How does an antibody grip a surface that mixes charged side chains, histidines and nonpolar patches? Polar groups need partners to replace the water they lose, while nonpolar ones need a close fit. This is the problem posed by a mostly helical site on a DUF2470 domain-containing protein from Agrococcus.

Target sequence: MTFRYTDDVIEAVVHHMNGDHGDDQLAIVREHARPDAASATLVTLGADGLGFDVEVPEGPELVTERVTVAWPMPIAERADIRRAVVALMPRENTD

Starting antibody Fv: VH: QVQLVQSGAEVKKPGSSVKVSCKASGGSFSTYIYHWVRQAPGQGLEWIGRIDPMLEYTNYNQKFKGRATITADKSTSTAYMELSSLRSEDTAVYYCARPEEEGSRIFAYWGQGTLVTVSS VL: QIQLTQSPSSLSASVGDRVTITCSASSSSNNLYWYQQKPGKAPKAWIYYISNLQSGVPSRFSGSGSGTDYTLTISSLQPEDFATYYCQQIYLRLATFGGGTKVEIK

Backbone model:
Amino acid sequence: MTFRYTDDVIEAVVHHMNGDHGDDQLAIVREHARPDAASATLVTLGADGLGFDVEVPEGPELVTERVTVAWPMPIAERADIRRAVVALMPRENTD
Amino acid sequence: QVQLVQSGAEVKKPGSSVKVSCKASGGSFSTYIYHWVRQAPGQGLEWIGRIDPMLEYTNYNQKFKGRATITADKSTSTAYMELSSLRSEDTAVYYCARPEEEGSRIFAYWGQGTLVTVSS
Amino acid sequence: QIQLTQSPSSLSASVGDRVTITCSASSSSNNLYWYQQKPGKAPKAWIYYISNLQSGVPSRFSGSGSGTDYTLTISSLQPEDFATYYCQQIYLRLATFGGGTKVEIK
Repeated sequence: MTFRYTDDVIEAVVHHMNGDHGDDQLAIVREHARPDAASATLVTLGADGLGFDVEVPEGPELVTERVTVAWPMPIAERADIRRAVVALMPRENTD
Repeated sequence: QVQLVQSGAEVKKPGSSVKVSCKASGGSFSTYIYHWVRQAPGQGLEWIGRIDPMLEYTNYNQKFKGRATITADKSTSTAYMELSSLRSEDTAVYYCARPEEEGSRIFAYWGQGTLVTVSS
Repeated sequence: QIQLTQSPSSLSASVGDRVTITCSASSSSNNLYWYQQKPGKAPKAWIYYISNLQSGVPSRFSGSGSGTDYTLTISSLQPEDFATYYCQQIYLRLATFGGGTKVEIK
């Protein structure tokens, strides 16, 4: 049974993560996909995971690439998205 | 208009616990991050922790880990901070605070503060 | 785990003086904020992202800095500016306040 990613779910998660978790998102992208990323903006999510627009160096310039970070767990319900996002967050060394 | 209204002053004995409430109005409760900050008499501000009600995720200042518990009740738009094993140095005004809507992490809105006095 | 050192811890100044308060962080970040607090009241958000004034903050206030060193400056101190000022940094969901700088009448 597959979770359905509606526009409302995607929009809510994207808005929230970009509003408060910008430094977390950059750390997630650096750990799982592009260690050289200068910025990361969440733009979507789906069955494949979290979709980021990422600025990376190309010589003296930054270019934007689409990067997907896979879910660390199966997604069967809305609460799994919450758990998966929390599981991806970098440790603050006080947890 | 955004308001954070906290529960009233408390007098507690050492070794007991206190639970302070912070009722939010003027927005969608679960979309904001709620922080707890305390200030002992004549002292500076000390961050205790925060809750993200959308992610159901809490983070604490290491100093308070194991003693502080921050929760939220979406049905009443209320955040809570509970501090256990109280000592005299826990005497302080306890504030809840939250950022503005999107794009800013500065604590724009503060509750009125709750004085917690710990004495024998 | 950010550490913030504010200096001075207090200062005495006269109306019209230029006042500078410093905040040194153990790591750099654009998530540096300033708050104003008057006795018996909750803090007020004052400056966000190093240099942006909150709505209603007079233009005599400014913030600057880069790397690990940040300043709050009052170009010409007014009577209503006597307060305690706190810097704050946020990193990976953890917030830290500086120790505060009390600005007093000379």

Numbering is sequential along each chain. At the start, heavy CDR2 lies against target His16, His21 and the stretch from Arg82 to Met89. Heavy CDR3 reaches target His15, Asp20 and Asp23, and light CDR3 meets Asp23, Asp24 and the target loop around Pro90.

Every structure and effect here is a computed prediction, with no experiment to confirm it. Each design is made from the running best and compared with it, and only improvements carry forward.

## Heavy L55Y and E56D

If the starting design acquires heavy L55Y and E56D, which way does binding move? Sharply downward, the prediction says.

Heavy Leu55 nestles among target His16, His21, Arg82 and Val85, and heavy Glu56 forms a salt bridge with that arginine. The new design cannot be placed reliably on the target. Tyrosine may be too bulky for the leucine's niche, but the two effects cannot be separated.

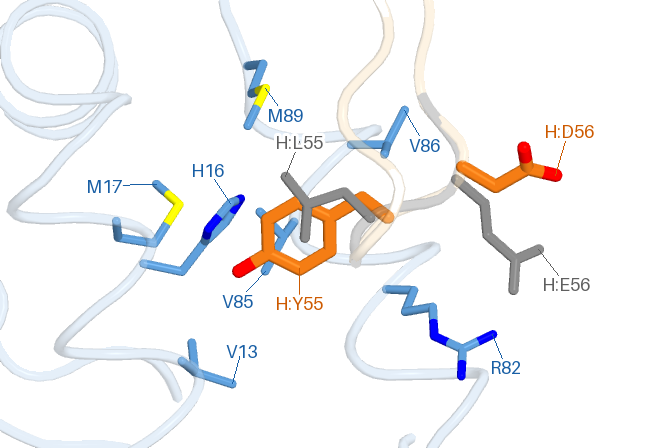
Heavy L55Y and E56D near target His16, Arg82 and Val85, with old side chains gray, new ones orange and target residues blue. Only one of the repeated predictions is pictured each time, with dashes for its possible hydrogen bonds; the text follows the consensus of the predictions, so the two can differ.

## Heavy E56W and light Y91R

Heavy E56W with light Y91R: keep or toss? Toss; predicted binding worsens.

Tryptophan still rests against target Arg82 but cannot make the glutamate's salt bridge, a plausible cost. Light Arg91 only grazes target Asp23 and Asp95, so its charge finds no firm partner.

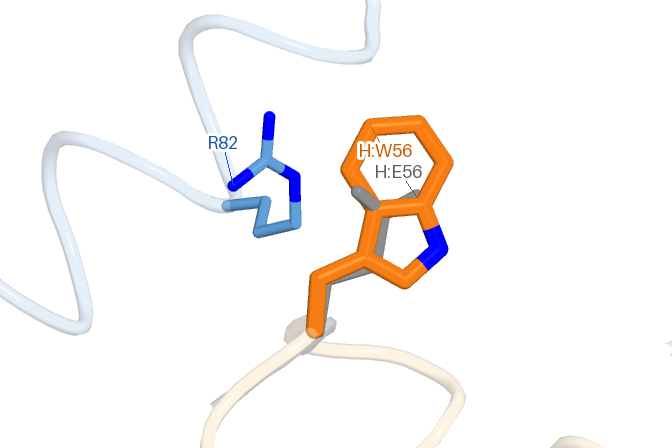
Heavy E56W beside target Arg82.

## Heavy Y57M and light N31V

What do heavy Y57M and light N31V do to affinity? They raise predicted affinity greatly, and both enter the running best.

Methionine covers target Val86 and Met89 as tyrosine does, and its flexible chain may fit this nonpolar patch better. Light Val31 gives up a faint contact with target Asp23. Elsewhere, the heavy Thr31 backbone gains a hydrogen bond to target His16 and heavy Arg105 settles against target Asp20, while heavy Glu102 loses its hydrogen bond to target His15. Neither substitution can take sole credit.

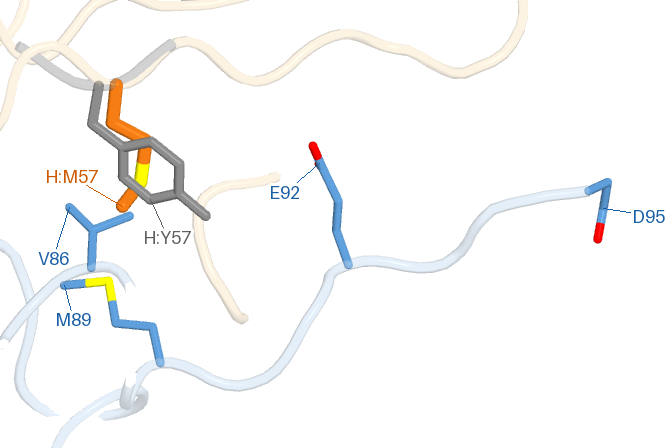
Heavy Y57M near target Val86 and Met89.

## Light I90T

Suppose the running best takes on light I90T: where does binding go? Steeply down, as modelled.

Both isoleucine and threonine merely brush target Asp23, so the contacts do not explain the drop. The isoleucine may help support the shape of light CDR3.

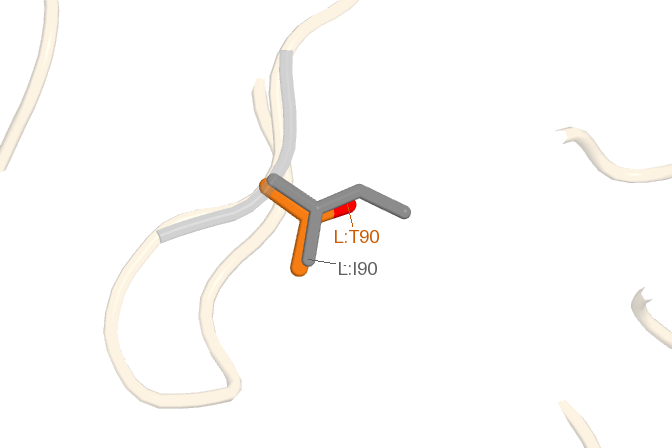
Light I90T, with no target residue near enough to draw.

## Light Y91W and R93W

Are light Y91W and R93W worth keeping? No; computed binding is far worse.

In the running best, light Tyr91 lies against target Asp23. Light Arg93 pairs with target Asp24, touches His21 and Met89, and hydrogen-bonds to the Pro90 backbone. With two tryptophans, no dependable pose emerges. Losing the arginine's charge beside an acidic patch is a likely contributor.

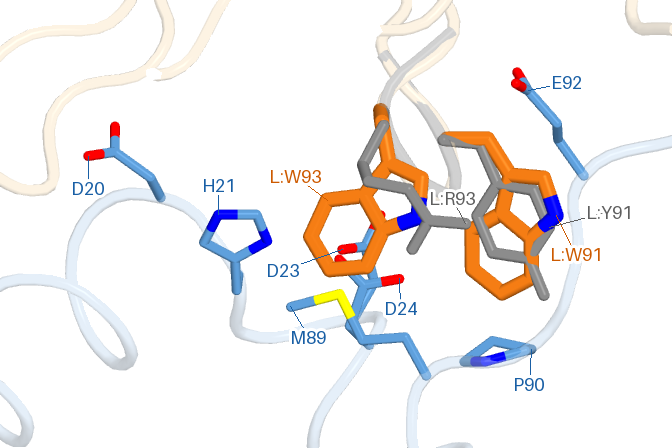
Light Y91W and R93W laid onto the earlier pose, near target Asp23, Asp24 and Pro90.

## Heavy D52H and light L92R

How do heavy D52H and light L92R affect affinity? They are predicted to lower it greatly.

Heavy Asp52 hydrogen-bonds to target His16 and His21. Light Leu92 sits against target Asp23, Asp24 and Pro90, bonding to Asp23 through its backbone. The new design adopts a different pose, in which neither replacement holds a steady contact. Either substitution could be removing an anchor.

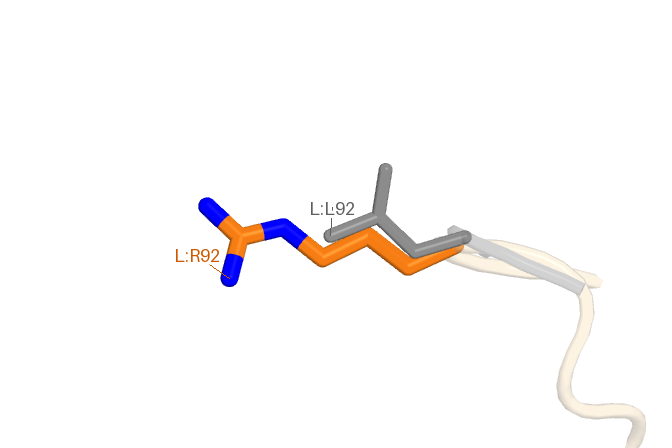
Light L92R, with the old binder laid onto the new pose and no target residue near enough to draw.

## Heavy M54L and E102L

With heavy M54L and E102L, which direction does binding take? Far downward, by the prediction.

Heavy position 54 still meets target His16, and heavy 102 still meets target His15. A salt bridge between heavy Lys65 and target Glu92 disappears, but the contacts hardly account for so large a fall.

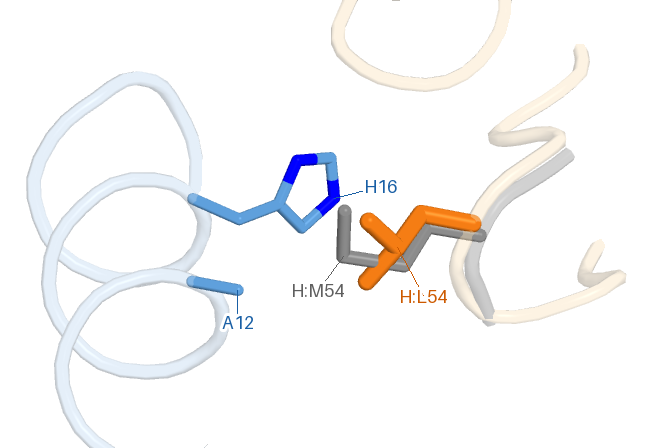
Heavy M54L near target Ala12 and His16.

## Heavy M54N

Heavy M54N alone: keep or toss? Toss; modelled binding weakens.

Asparagine stays against target His16, but the heavy Thr31 backbone loses its hydrogen bond to that histidine. A short polar side chain probably covers the ring less well than methionine.

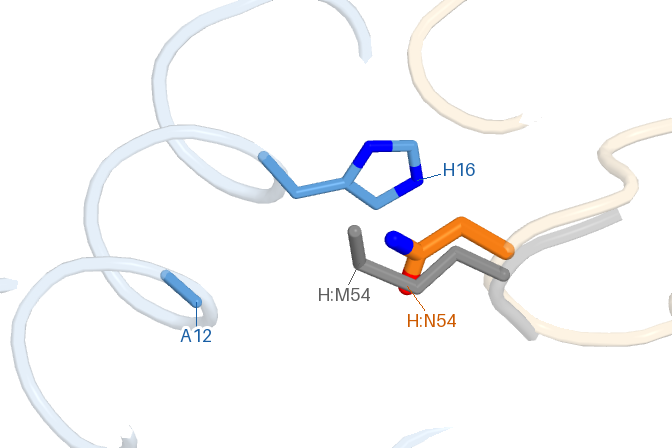
Heavy M54N near target Ala12 and His16.

## Heavy E56D and light L94R

What happens to affinity with heavy E56D and light L94R? It is expected to fall sharply.

The shorter heavy Asp56 loses hold of target Arg82 in this design. Light Arg94 keeps the leucine's contact with target Glu92 and adds a salt bridge, but heavy Asn59 and Lys65 both let go of that glutamate. The new charge pair may simply displace existing partners.

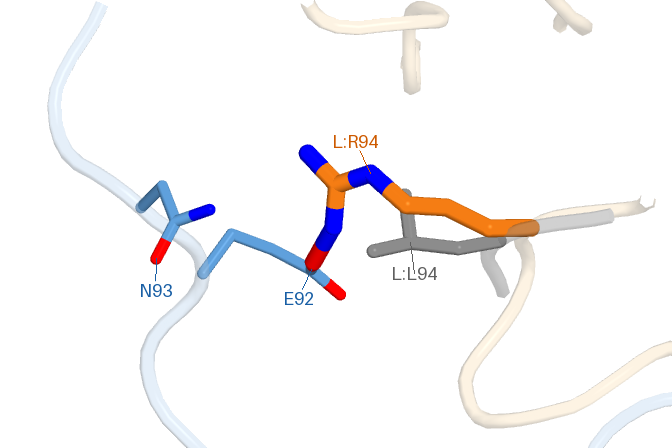
Light L94R near target Glu92 and Asn93.

## Heavy M57L and R105Q

If heavy M57L and R105Q are introduced, how does binding shift? Downward, in the prediction.

Leucine only skims target Val86 and Met89, where methionine fits closely. Glutamine gives up the arginine's salt bridge to target Asp23 and hydrogen bond to the Asp20 backbone. Lost reach and lost charge may both matter.

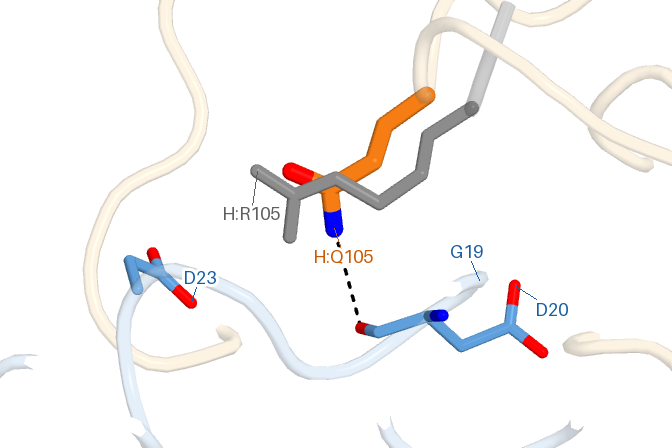
Heavy R105Q near target Gly19, Asp20 and Asp23.

## Heavy M54L and light Y91N

Should heavy M54L and light Y91N stay or go? Go; predicted binding is much worse.

The original residues lie against target His16 and Asp23, respectively. The new design's placement is too uncertain to show what replaces those contacts. Heavy M54L now features in two poor designs, though never alone.

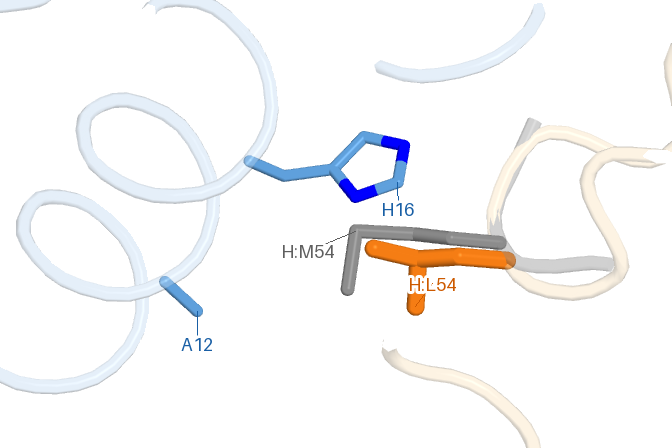
Heavy M54L laid onto the earlier pose, near target Ala12 and His16.

## Heavy R50K and M54A

What do heavy R50K and M54A do to affinity? They lower computed affinity by a wide margin.

In the running best, heavy Arg50 has only light contact with target Asp20 and His21. Alanine removes most of the side chain covering target His16, which may be costly, but there is no trustworthy pose to check this against.

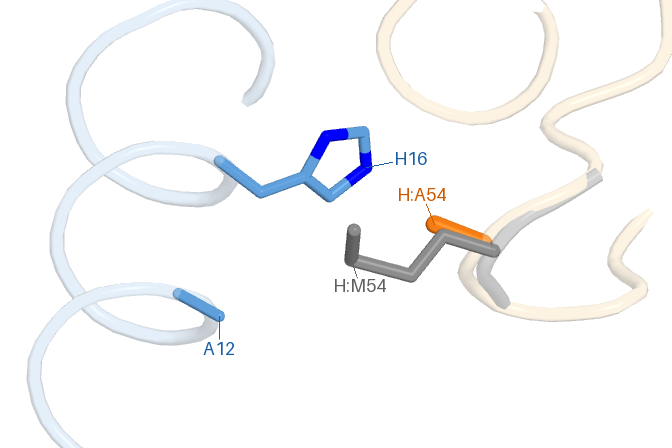
Heavy M54A near target Ala12 and His16.

## Light Y91Q

If the running best acquires light Y91Q, where does binding move? Probably nowhere; the prediction stays about flat, and tyrosine remains.

Glutamine meets target Asp23 more loosely, and light Leu92 slips off target Asp24. The aromatic ring appears dispensable here.

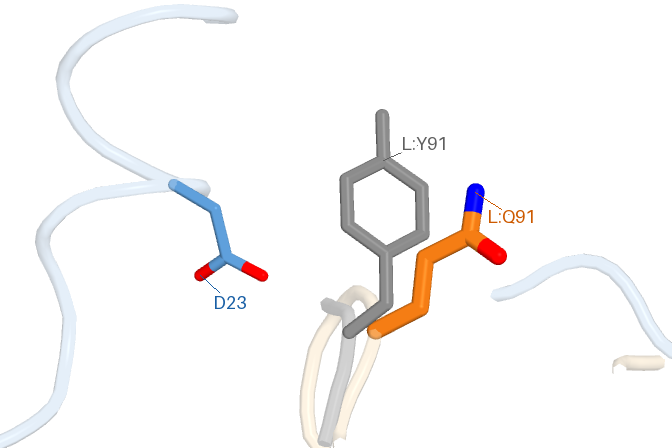
Light Y91Q beside target Asp23.

## Heavy M54F

Heavy M54F: keep or toss? Keep; predicted binding improves, making this the running best.

Phenylalanine retains methionine's contact with target His16 and extends to Ala12 and Val13. Heavy Leu55 also gains target Met17, although heavy Lys65 loses its salt bridge to target Glu92. A broad ring seems to cover this partly nonpolar helix face more fully.

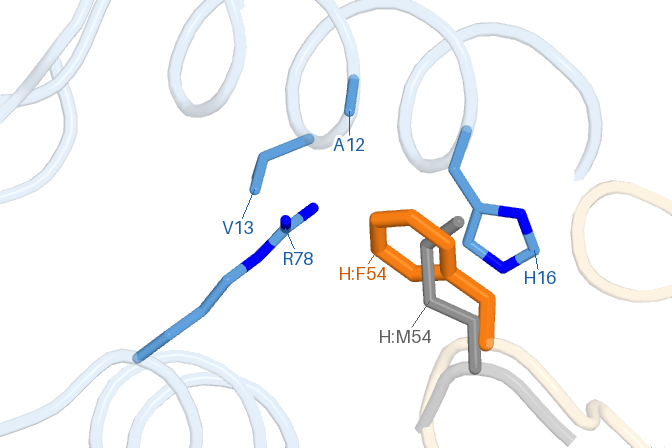
Heavy M54F near target Ala12, Val13 and His16.

## Heavy E56D and light L94N

How does affinity respond to heavy E56D and light L94N? Modelled affinity holds about steady, so neither is adopted.

This time aspartate keeps the salt bridge to target Arg82, without the glutamate's close packing. Light Asn94 largely withdraws from target Glu92. Heavy Lys65 pairs with target Asp95 and heavy Glu101 settles on target His15, perhaps offsetting those losses.

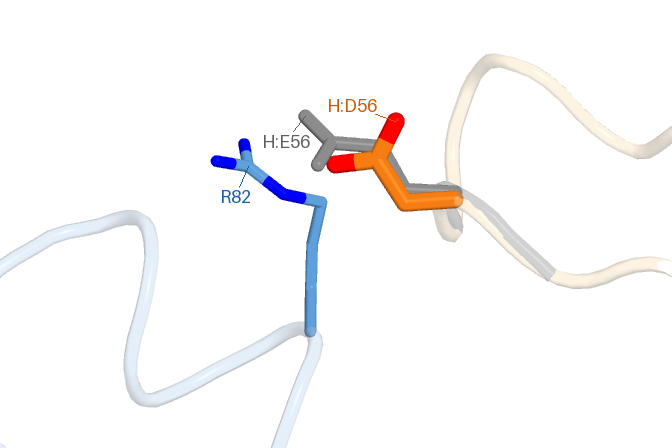
Heavy E56D beside target Arg82.

## Light L92H

Given light L92H, which way does binding go? Downward, as computed.

Histidine keeps the contacts with target Asp23 and Pro90, and trades packing against Asp24 for a hydrogen bond. Meanwhile, heavy Thr31 loses its bond to target His16, and heavy Asp52 comes near the like-charged target Asp20. The new bond apparently does not repay these costs.

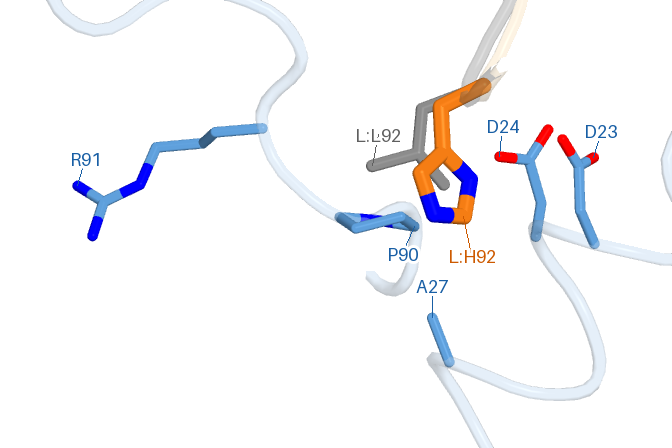
Light L92H near target Asp23, Asp24 and Pro90.

## Heavy E101S and E102D

Do heavy E101S and E102D earn a place? Yes; binding is predicted to improve, and both join the running best.

Heavy Ser101 rests against target His15 and hydrogen-bonds to it, where glutamate only brushes it. Heavy position 102 releases that histidine. Heavy Gly103 gains a backbone-to-backbone hydrogen bond with target Gly19, and heavy Leu55 reaches target Met89. Together, the shorter side chains may let the loop sit closer.

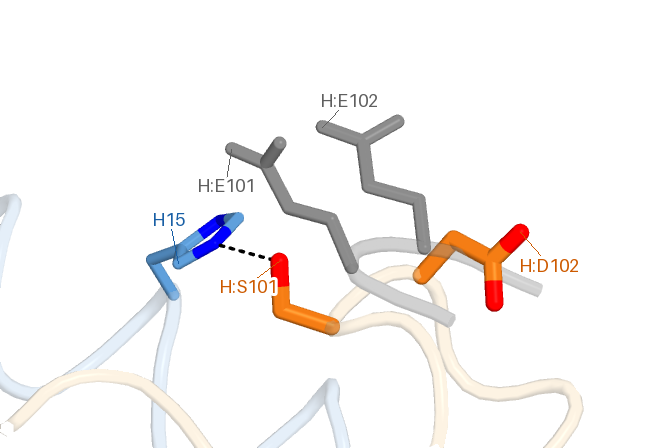
Heavy E101S and E102D near target His15.

## Heavy I33L and N59D

What do heavy I33L and N59D do to affinity? They lower predicted affinity, so both are dropped.

Leucine touches target Asp20 as isoleucine does, and heavy position 59 has no stable target contact either way. The cost may be indirect: heavy Thr31 loses its bond to target His16, and heavy Leu55 leaves target Met17 and Met89.

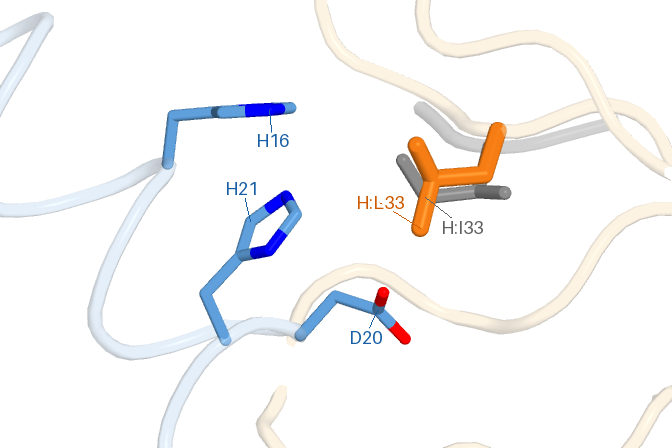
Heavy I33L near target His16, Asp20 and His21.

## Which design comes out ahead?

The overall best carries heavy M54F, Y57M, E101S and E102D, plus light N31V. Its predicted binding is far better than the start's, and its interface is modelled with confidence.

Final sequence: VH: QVQLVQSGAEVKKPGSSVKVSCKASGGSFSTYIYHWVRQAPGQGLEWIGRIDPFLEMTNYNQKFKGRATITADKSTSTAYMELSSLRSEDTAVYYCARPESDGSRIFAYWGQGTLVTVSS VL: QIQLTQSPSSLSASVGDRVTITCSASSSSNVLYWYQQKPGKAPKAWIYYISNLQSGVPSRFSGSGSGTDYTLTISSLQPEDFATYYCQQIYLRLATFGGGTKVEIK

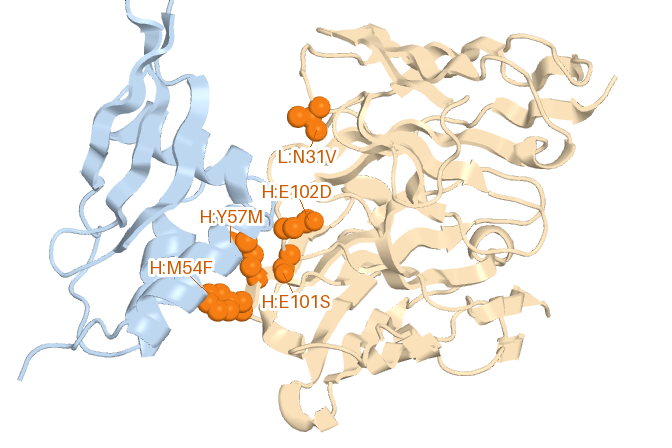
The whole final complex, with the target pale blue, the binder pale orange and side chains that differ from the start as orange spheres.

## What does this target want from a binder?

The predictions favor nonpolar cover from heavy CDR2: an aromatic Phe54 over target Ala12, Val13 and His16, heavy Leu55 among target His16, Met17, His21 and Val85, and a flexible heavy Met57 on target Val86 and Met89.

Around that core, they favor matched polar partners. Heavy Asp52 bonds to target His16 and His21, a small heavy Ser101 bonds to target His15, and an acid at heavy 56 pairs with target Arg82. Heavy Arg50, heavy Arg105 and light Arg93 answer the target's Asp20, Asp23 and Asp24, with light Leu92 packed alongside.

Single substitutions argue against asparagine at heavy 54, threonine at light 90 and histidine at light 92, while light 91 tolerates glutamine. Paired substitutions suggest, less firmly, avoiding extra bulk at heavy 55, leucine or alanine at heavy 54, and the removal of charged anchors. An added salt bridge or hydrogen bond is no promise of better predicted binding when existing contacts are lost along with it.